The target is an HTH lysR-type domain-containing protein from the Citrobacter freundii complex.

Target sequence: MKDINFDFKQLQAFLAVIDTGSFTAAARKLNVTQSSISQQVANLEVGLNTALVNRSQRPIQMTIAGQALYPLGKKLLITVFTCKNISMQ

Starting antibody Fv, numbered sequentially along each chain: VH: EVQLQQSGAELARPGASVKLSCKASGYTFTKHFMQWVKQRPGQGLEWIGAIILVFNFIRYIQNFKGKATLTADKSSSTAYMQLSSLASEDSAVYYCARLYQSLKHSIMDYWGQGTSVTVSS VL: DIVMTQSPASLSMAIGEKVTIRCITSTDVGTYLNWYQQKPGEPPKLLISEAKKLQPGVPSRFSSSGYGTDFVFTIENMLSEDVADYYCLQLLVLPATFGGGTKLEIK

Backbone model:
């Protein structure tokens, strides 16, 4: 049985970094510190045991695993927010 | 030891389909990615696509969308590639190769022996 | 897709000579550039990863350098066992892309 070793805040941070092209812009978008975004992405990479962000590229780009996760993460995040909206309504 | 054992040579007629197999051993199959590469006689290497088993995610290069279909059977540690609507340009050797990704780089570290597909006119 | 321009397409060298093969990428791939050797009837063999790291068991006469878009692969003191096809590969992004290859022969 596989354990889930990451959370949705980590996933949101990853998606924001990719969408904005930088950790600083992602931090502004999510109204948190850059160090928090950096830590959340690092924790996601540890939890999945794979690199997701290629920091040697400018702007920041995805690794191969990141390219696979990005569309799945977007879909997952939409589903979760849909469930929360139903529960609140 | 990591090994990728590919299925035997295929002889097919135009318009037919073939399904190639690549059986992995010596590592945890679902923790790595599997790729497929085409090489026509006397020609270079051409990337076809990959299956990223941990996410059940498949990516093809544009030229092989609709031509190749990648699947895997996790219980038998076997990756498959089906080639459809075969034509003479599909005559080639097809390799499976493991993609290893670390925090710093990506490589194709282990390769199958190749499967020859010949499409007779 | 990242276009890989590998040159030359073929090369004839005498034993003991220096072999130089170049790989130019259409976009910055950082150090995600790998070099493969392929002998007839065999699958490709990884020689160099991360633009410059020799794989275990690969002789020190092989080397590579470069970053970003321009990469150079070198064989010092060519031997007859080095006759093969050579390919660069970017594996920063999918789809992965190979260079067109270099056929290395004995003069």
């Amino acid at each position: 049985m596989k354990d889930i070793n990451f959370d949705f805040k980590q996933l949101q941070a990853f998606l924001a970094v990719i969408d904005t092209g930088s950790f600083t812009a992602a931090a502004r978008k999510l109204n948190v510190t850059q160090s928090s975004i950096s830590q959340q992405v690092a924790n996601l990479e540890v939890g999945l045991n794979t690199a997701l962000v290629n920091r040697s590229q400018r702007p920041i780009q995805m690794t191969i695993a990141g390219q696979a996760l990005y569309p799945l993460g977007k879909k997952l995040l939409i589903t979760v927010f849909t469930c929360k909206n139903i529960s609140m309504q | 030891e990591v090994q990728l054992q590919q299925s035997g040579a295929e002889l097919a007629r135009p318009g037919a389909s073939v399904k190639l197999s690549c059986k992995a051993s010596g590592y945890t199959f679902t923790k790595h990615f599997m790729q497929w590469v085409k090489q026509r006689p006397g020609q270079g290497l051409e990337w076809i696509g990959a299956i990223i088993l941990v996410f059940n995610f498949i990516r093809y290069i544009q030229n092989f969308k609709g031509k190749a279909t990648l699947t895997a059977d996790k219980s038998s540690s076997t990756a498959y590639m089906q080639l459809s609507s075969l034509a003479s340009e599909d005559s080639a050797v097809y390799y499976c190769a493991r993609l290893y990704q670390s925090l710093k780089h990506s490589i194709m570290d282990y390769w199958g022996q190749g499967t020859s597909v010949t499409v007779s006119s | 897709d990242i276009v890989m321009t590998q040159s030359p397409a073929s090369l004839s060298m005498a034993i003991g000579e220096k072999v130089t093969i170049r790989c130019i990428t259409s976009t910055d791939v950082g150090t995600y550039l790998n070099w493969y050797q392929q002998k007839p009837g065999e699958p490709p063999k990884l020689l160099i990863s991360e633009a410059k790291k020799l794989q275990p068991g690969v002789p020190s006469r092989f080397s590579s350098s470069g970053y970003g878009t321009d990469f150079v692969f070198t064989i010092e003191n060519m031997l007859s066992e080095d006759v093969a096809d050579y390919y660069c590969l970017q594996l920063l992004v999918l789809p992965a892309t190979f260079g067109g290859g270099t056929k290395l022969e004995i003069k």

Every structure and outcome here is computed by a predictive model, not measured in an assay.

The first variant combines heavy F55Y, F57I and R59K in CDR-H2. Heavy F55 lies against target L48, A65, A68 and L69, heavy F57 touches A68, and heavy R59 has no steady partner. The combination is predicted to be harmful and is dropped. The antibody can no longer be placed reliably on the target. Burying a hydroxyl in a nonpolar patch may be costly, though the other substitutions could also be responsible.

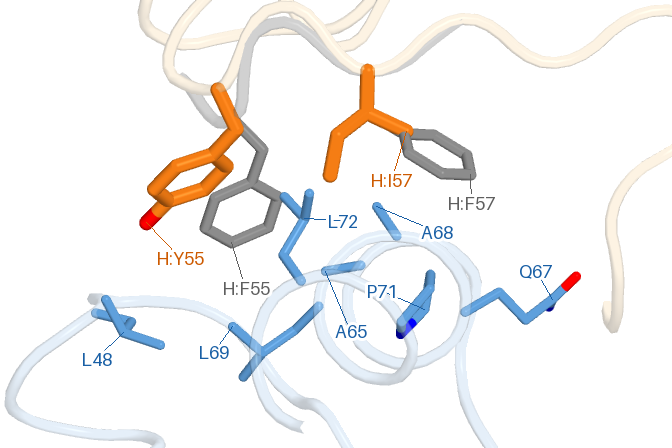
Heavy F55Y and F57I overlaid on the earlier pose near target L48, A65, A68 and L69, with old side chains gray, new ones orange and target residues blue. In every panel, a dashed line is a polar contact in that particular model; the description keeps to bonds found in a majority of the models.

Heavy F33W, F57P and L99E alter all three heavy-chain loops. The original residues meet target I64 and A65, A68, and I64, respectively. This set is also predicted to be harmful, so the starting sequence remains the working design. No dependable complex emerges. Plausible causes include a charge beside hydrophobic I64, crowding by tryptophan and a loop distorted by proline.

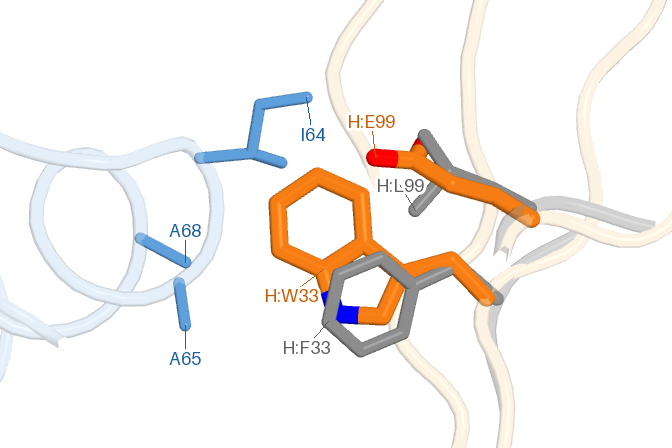
Heavy F33W and L99E overlaid on the earlier pose, with target I64, A65 and A68.

The next variant joins heavy F57Y to light D28E and L92I. Heavy F57 rests on target A68, light D28 in CDR-L1 makes no lasting contact, and light L92 in CDR-L3 grazes several target residues, including Q61 and Q67. Predicted to be helpful, these substitutions enter the working design. Heavy Y57 covers target A68, P71 and L72, while light I92 settles against Q61 and forms a backbone hydrogen bond to Q67. A closer fit on both chains may explain the gain.

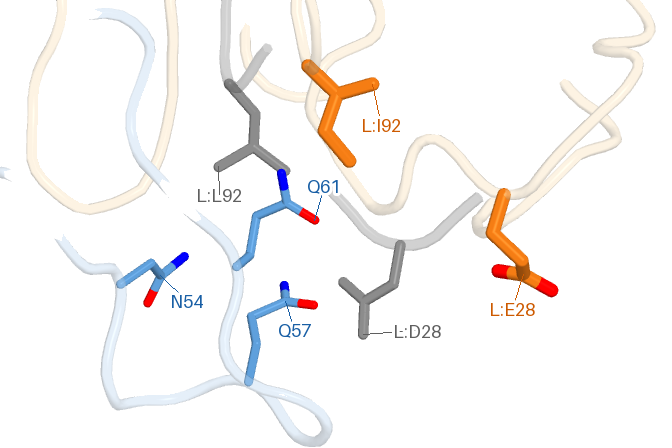
Light L92I and D28E, with target N54, Q57 and Q61.

Heavy Y57F removes the hydroxyl from the ring over target A68, P71 and L72. Alongside it, heavy Q101N shortens a CDR-H3 side chain that hydrogen-bonds to target T50 and the backbone of A51, I64 and A65. The pair is predicted to be harmless but offers no gain and is not kept. Phenylalanine preserves the ring's contacts, whereas asparagine retains only the T50 bond. Light Y32 gains target Q61, while heavy L99 loses I64 and heavy L103 its backbone bond to N54. Neither the hydroxyl nor glutamine's reach appears essential here.

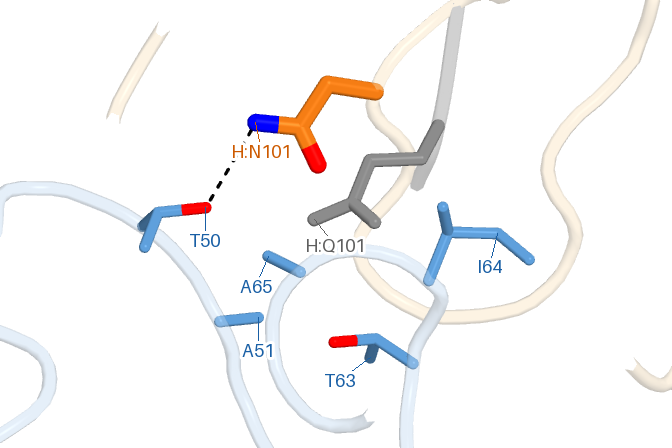
Heavy Q101N, with target T50, A51, I64 and A65.

Light L94V trims a CDR-L3 residue that sits against target I64 and hydrogen-bonds through its backbone to Q67. The substitution is predicted to be harmful, and leucine stays. The binding arrangement becomes uncertain, perhaps because the shorter, beta-branched valine cannot reach I64 while leaving the backbone in place.

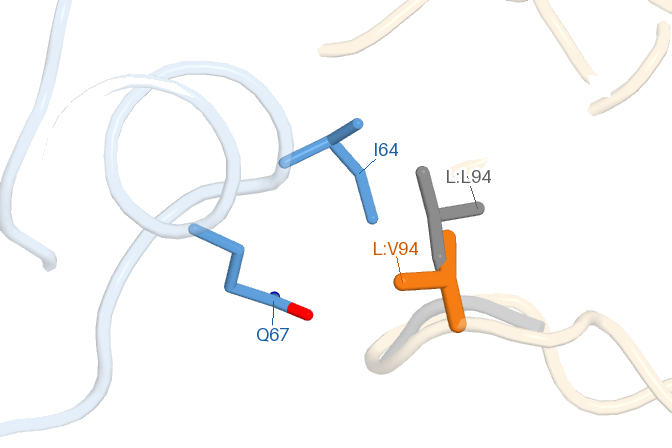
Light L94V overlaid on the earlier pose, with target I64 and Q67.

Heavy F55S and Y57E come together with light L91I and I92W. The two heavy-chain rings cover target L48 and the helical face from A65 to L72; light L91 brushes target I64, and light I92 engages Q61 and Q67. The variant is predicted to be very harmful and is discarded. It yields no trustworthy structure. Replacing rings with polar groups probably sacrifices hydrophobic burial, although the light-chain changes may contribute.

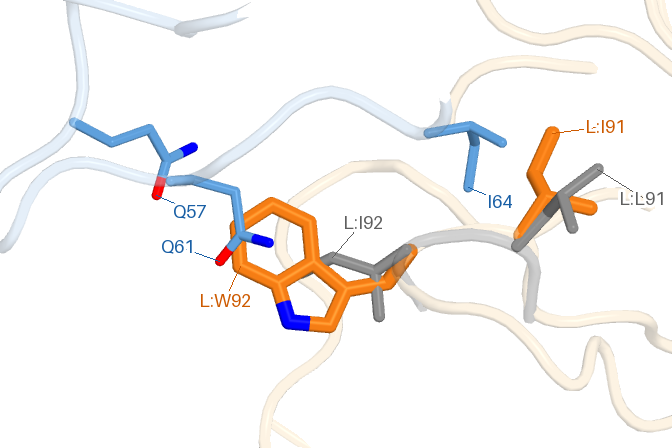
Light I92W and L91I overlaid on the earlier pose, with target Q57, Q61 and I64.

Another variant carries heavy N56D and H105T with light V93S and L94Y. Neither heavy residue has a steady target partner; light V93 touches target Q67, and light L94 meets I64 and Q67. The set is predicted to be helpful and is carried forward. Light Y94 keeps leucine's contacts, light S93 only skims the surface, and the antibody shifts. Heavy F33 trades target A65 for A68, heavy Y57 gains Q67, and heavy L103 gains E45, while heavy I52 and F55 lose A68 and L48, respectively. The benefit may come from this reseating, which cannot be assigned to one substitution.

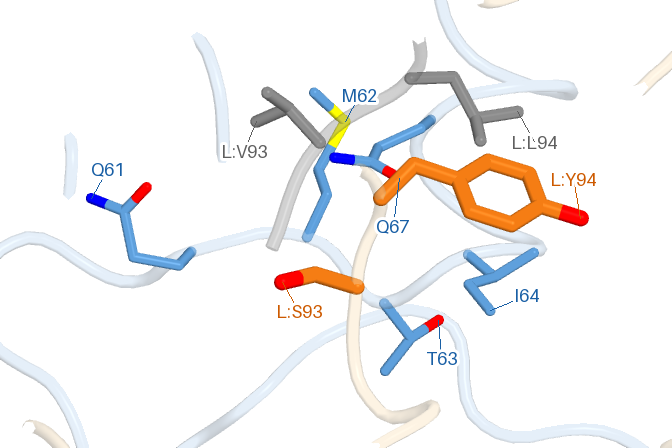
Light L94Y and V93S, with target M62, T63, I64 and Q67.

Light Y94M puts a flexible thioether in place of the ring beside target I64 and Q67. On its own, it is predicted to be very harmful, so tyrosine remains. The complex is no longer well defined. Hydrophobicity alone seems insufficient here, and side-chain shape probably matters.

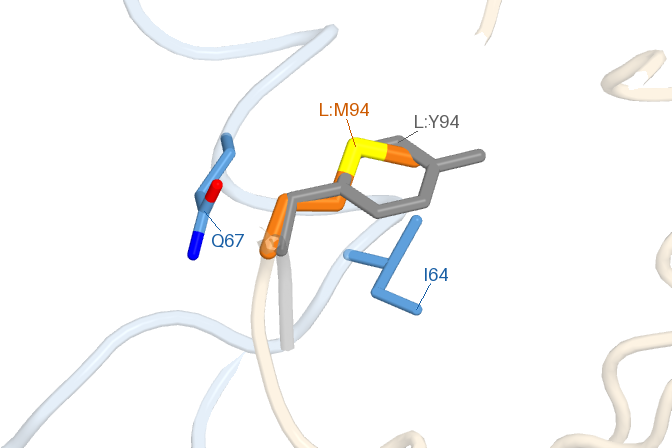
Light Y94M, with target I64 and Q67.

Light I92V and Y94W shrink one side chain and enlarge another. Light I92 now touches target N54 and shares a backbone-to-backbone hydrogen bond with I64, against which light Y94 rests. The pair is predicted to be very harmful and is set aside. Without a reliable placement, the cause is unclear, but a cavity left by valine or crowding by tryptophan could unseat CDR-L3.

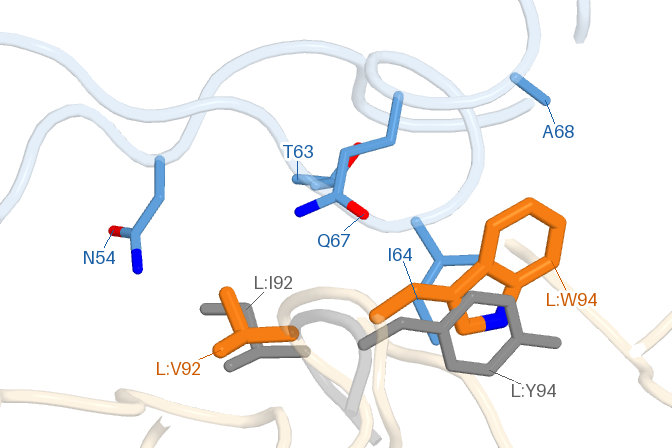
Light I92V and Y94W, with target N54, I64 and Q67.

Heavy Q101N returns, now with light T27I, I92F and S93L. Heavy Q101 and light S93 make only glancing contacts, light T27 hydrogen-bonds to target Q57, and light I92 engages N54 and I64. These substitutions are predicted to be very harmful, leaving the working design unchanged. Light F92 meets target N54, Q57 and Q61 but lacks the backbone bond to I64. Light I27 loses the Q57 bond, and light E28 leaves target S56. These losses may outweigh new contacts from heavy F33 to target A65 and heavy S102 to A51.

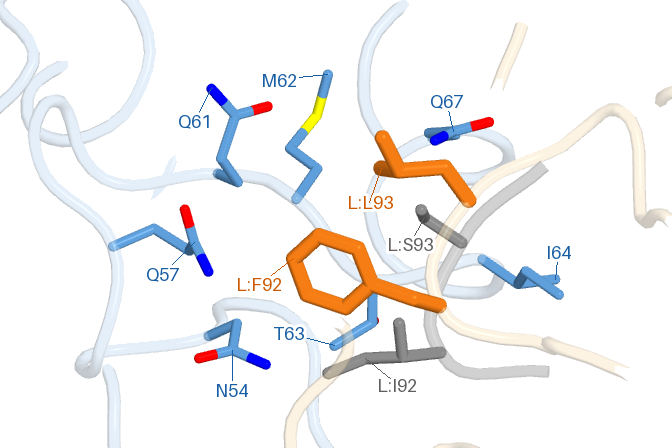
Light I92F and S93L, with target N54, Q57, Q61, I64 and Q67.

Heavy Y57H and L103N are combined with light L91I and Y94T. Heavy Y57 covers target Q67, A68 and P71, heavy L103 lies against E45, N49 and T50, and both light residues touch I64. Predicted to be very harmful, the variant is not retained. Its position on the target is unresolved. Smaller or more polar side chains probably weaken packing at several sites at once.

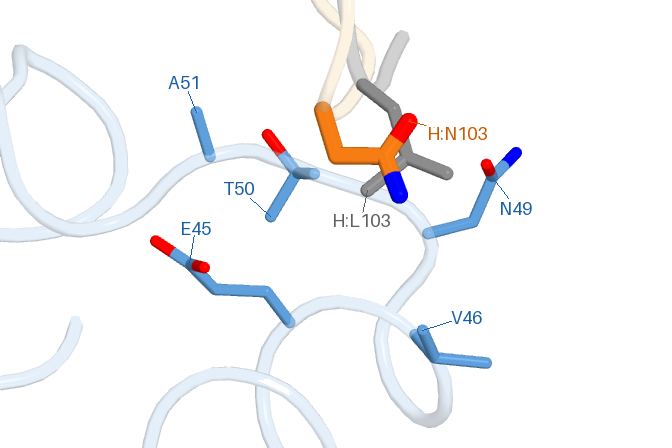
Heavy L103N, with target E45, N49 and T50.

Light L91M exchanges a branched side chain on target I64 for an unbranched one. The change is predicted to be harmful, and leucine is kept. Methionine still meets I64, so the local contacts do not explain the result. Elsewhere, heavy K31 approaches target K2, which may add repulsion between positive charges.

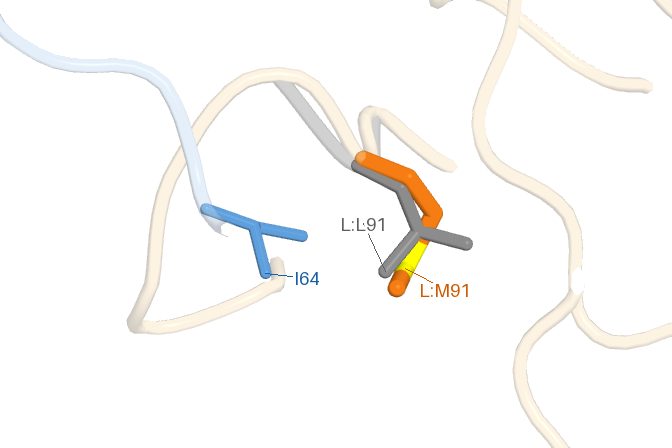
Light L91M, with target I64.

Heavy F55W enlarges the ring lying on target A68, L69 and L72. This substitution is predicted to be helpful and joins the working design. Tryptophan makes steady contact only with A68 in this model. Its broad face may suit the surface over a small alanine, but the contacts alone do not account for the gain.

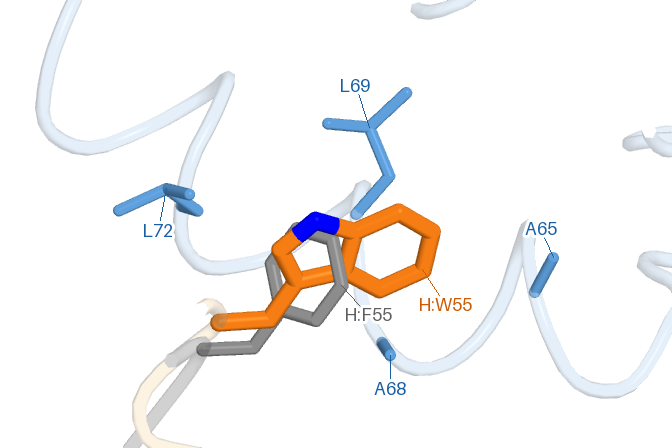
Heavy F55W, with target A65, A68, L69 and L72.

Heavy V54Q changes a CDR-H2 residue with no steady partner, while light E28K reverses the charge of a residue touching target S56. Together they are predicted to be helpful, and both are adopted. Heavy Q54 also lacks a steady partner, and light K28 merely brushes target N54 and S56. No firm new contact explains the improvement; solvation or longer-range electrostatics may play a part.

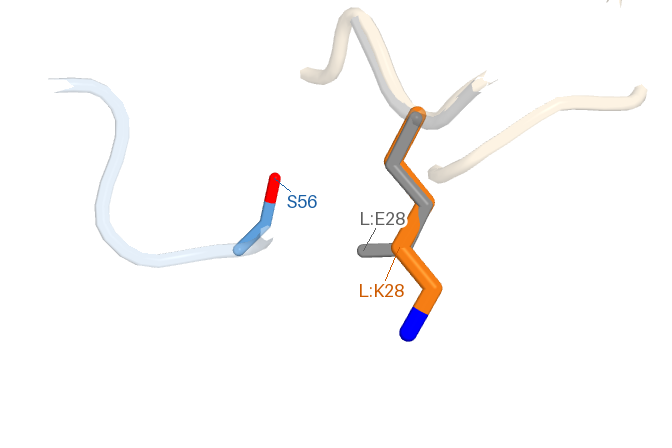
Light E28K, with target S56.

Heavy Y57W enlarges the ring over target Q67, A68 and P71. It is predicted to be harmful, so tyrosine stays. Tryptophan keeps Q67 and A68 and adds a hydrogen bond to the Q67 backbone, while heavy L103 gains target V46. Contact with P71 disappears, however, suggesting that a ring against this proline is worth more than those additions.

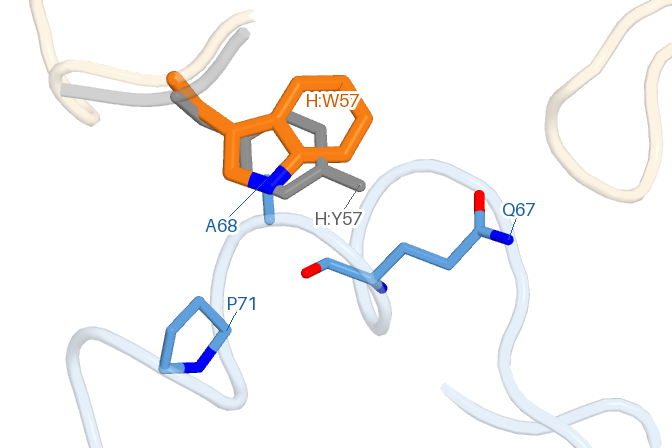
Heavy Y57W, with target Q67, A68 and P71.

The best design overall carries heavy V54Q, F55W, N56D, F57Y and H105T with light D28K, L92I, V93S and L94Y. It is predicted to be far better than the start, with a confidently modelled interface.

Final sequence: VH: EVQLQQSGAELARPGASVKLSCKASGYTFTKHFMQWVKQRPGQGLEWIGAIILQWDYIRYIQNFKGKATLTADKSSSTAYMQLSSLASEDSAVYYCARLYQSLKTSIMDYWGQGTSVTVSS VL: DIVMTQSPASLSMAIGEKVTIRCITSTKVGTYLNWYQQKPGEPPKLLISEAKKLQPGVPSRFSSSGYGTDFVFTIENMLSEDVADYYCLQLISYPATFGGGTKLEIK

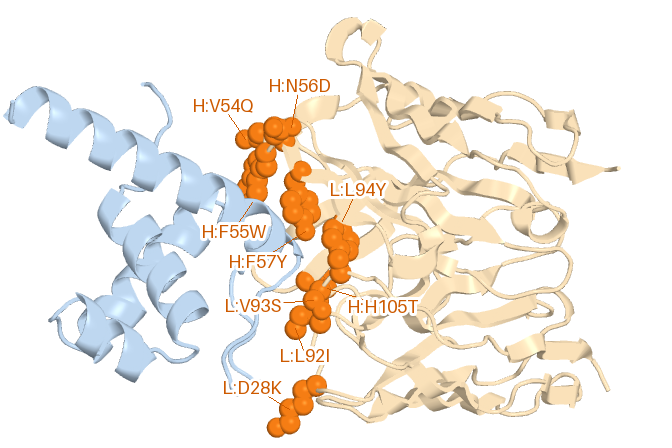
The whole final complex, with the target pale blue, the binder pale orange and side chains that differ from the start as orange spheres.

The predictions favor a binder that surrounds target I64 with aromatic and aliphatic side chains: heavy F33 and L99, and light L91 and Y94. Shape matters, since leucine outperforms methionine at light 91, while at light 94 valine does worse than leucine and methionine far worse than tyrosine. Along the same target helix, they favor aromatic rings, with heavy W55 over A65, A68 and L69 in the final model and heavy Y57 over Q67, A68 and P71. Phenylalanine appears acceptable at heavy 57, but tryptophan is disfavored.

Around this core, the favored design keeps light I92 against target N54, backbone hydrogen bonds from CDR-L3 to I64 and Q67, a hydrogen-bonding light T27 beside Q57, and a nonpolar heavy L103 against E45, N49 and T50. Small or charged replacements in the hydrophobic core and large rings at light 92 are best avoided, although those predictions come only from variants with several substitutions.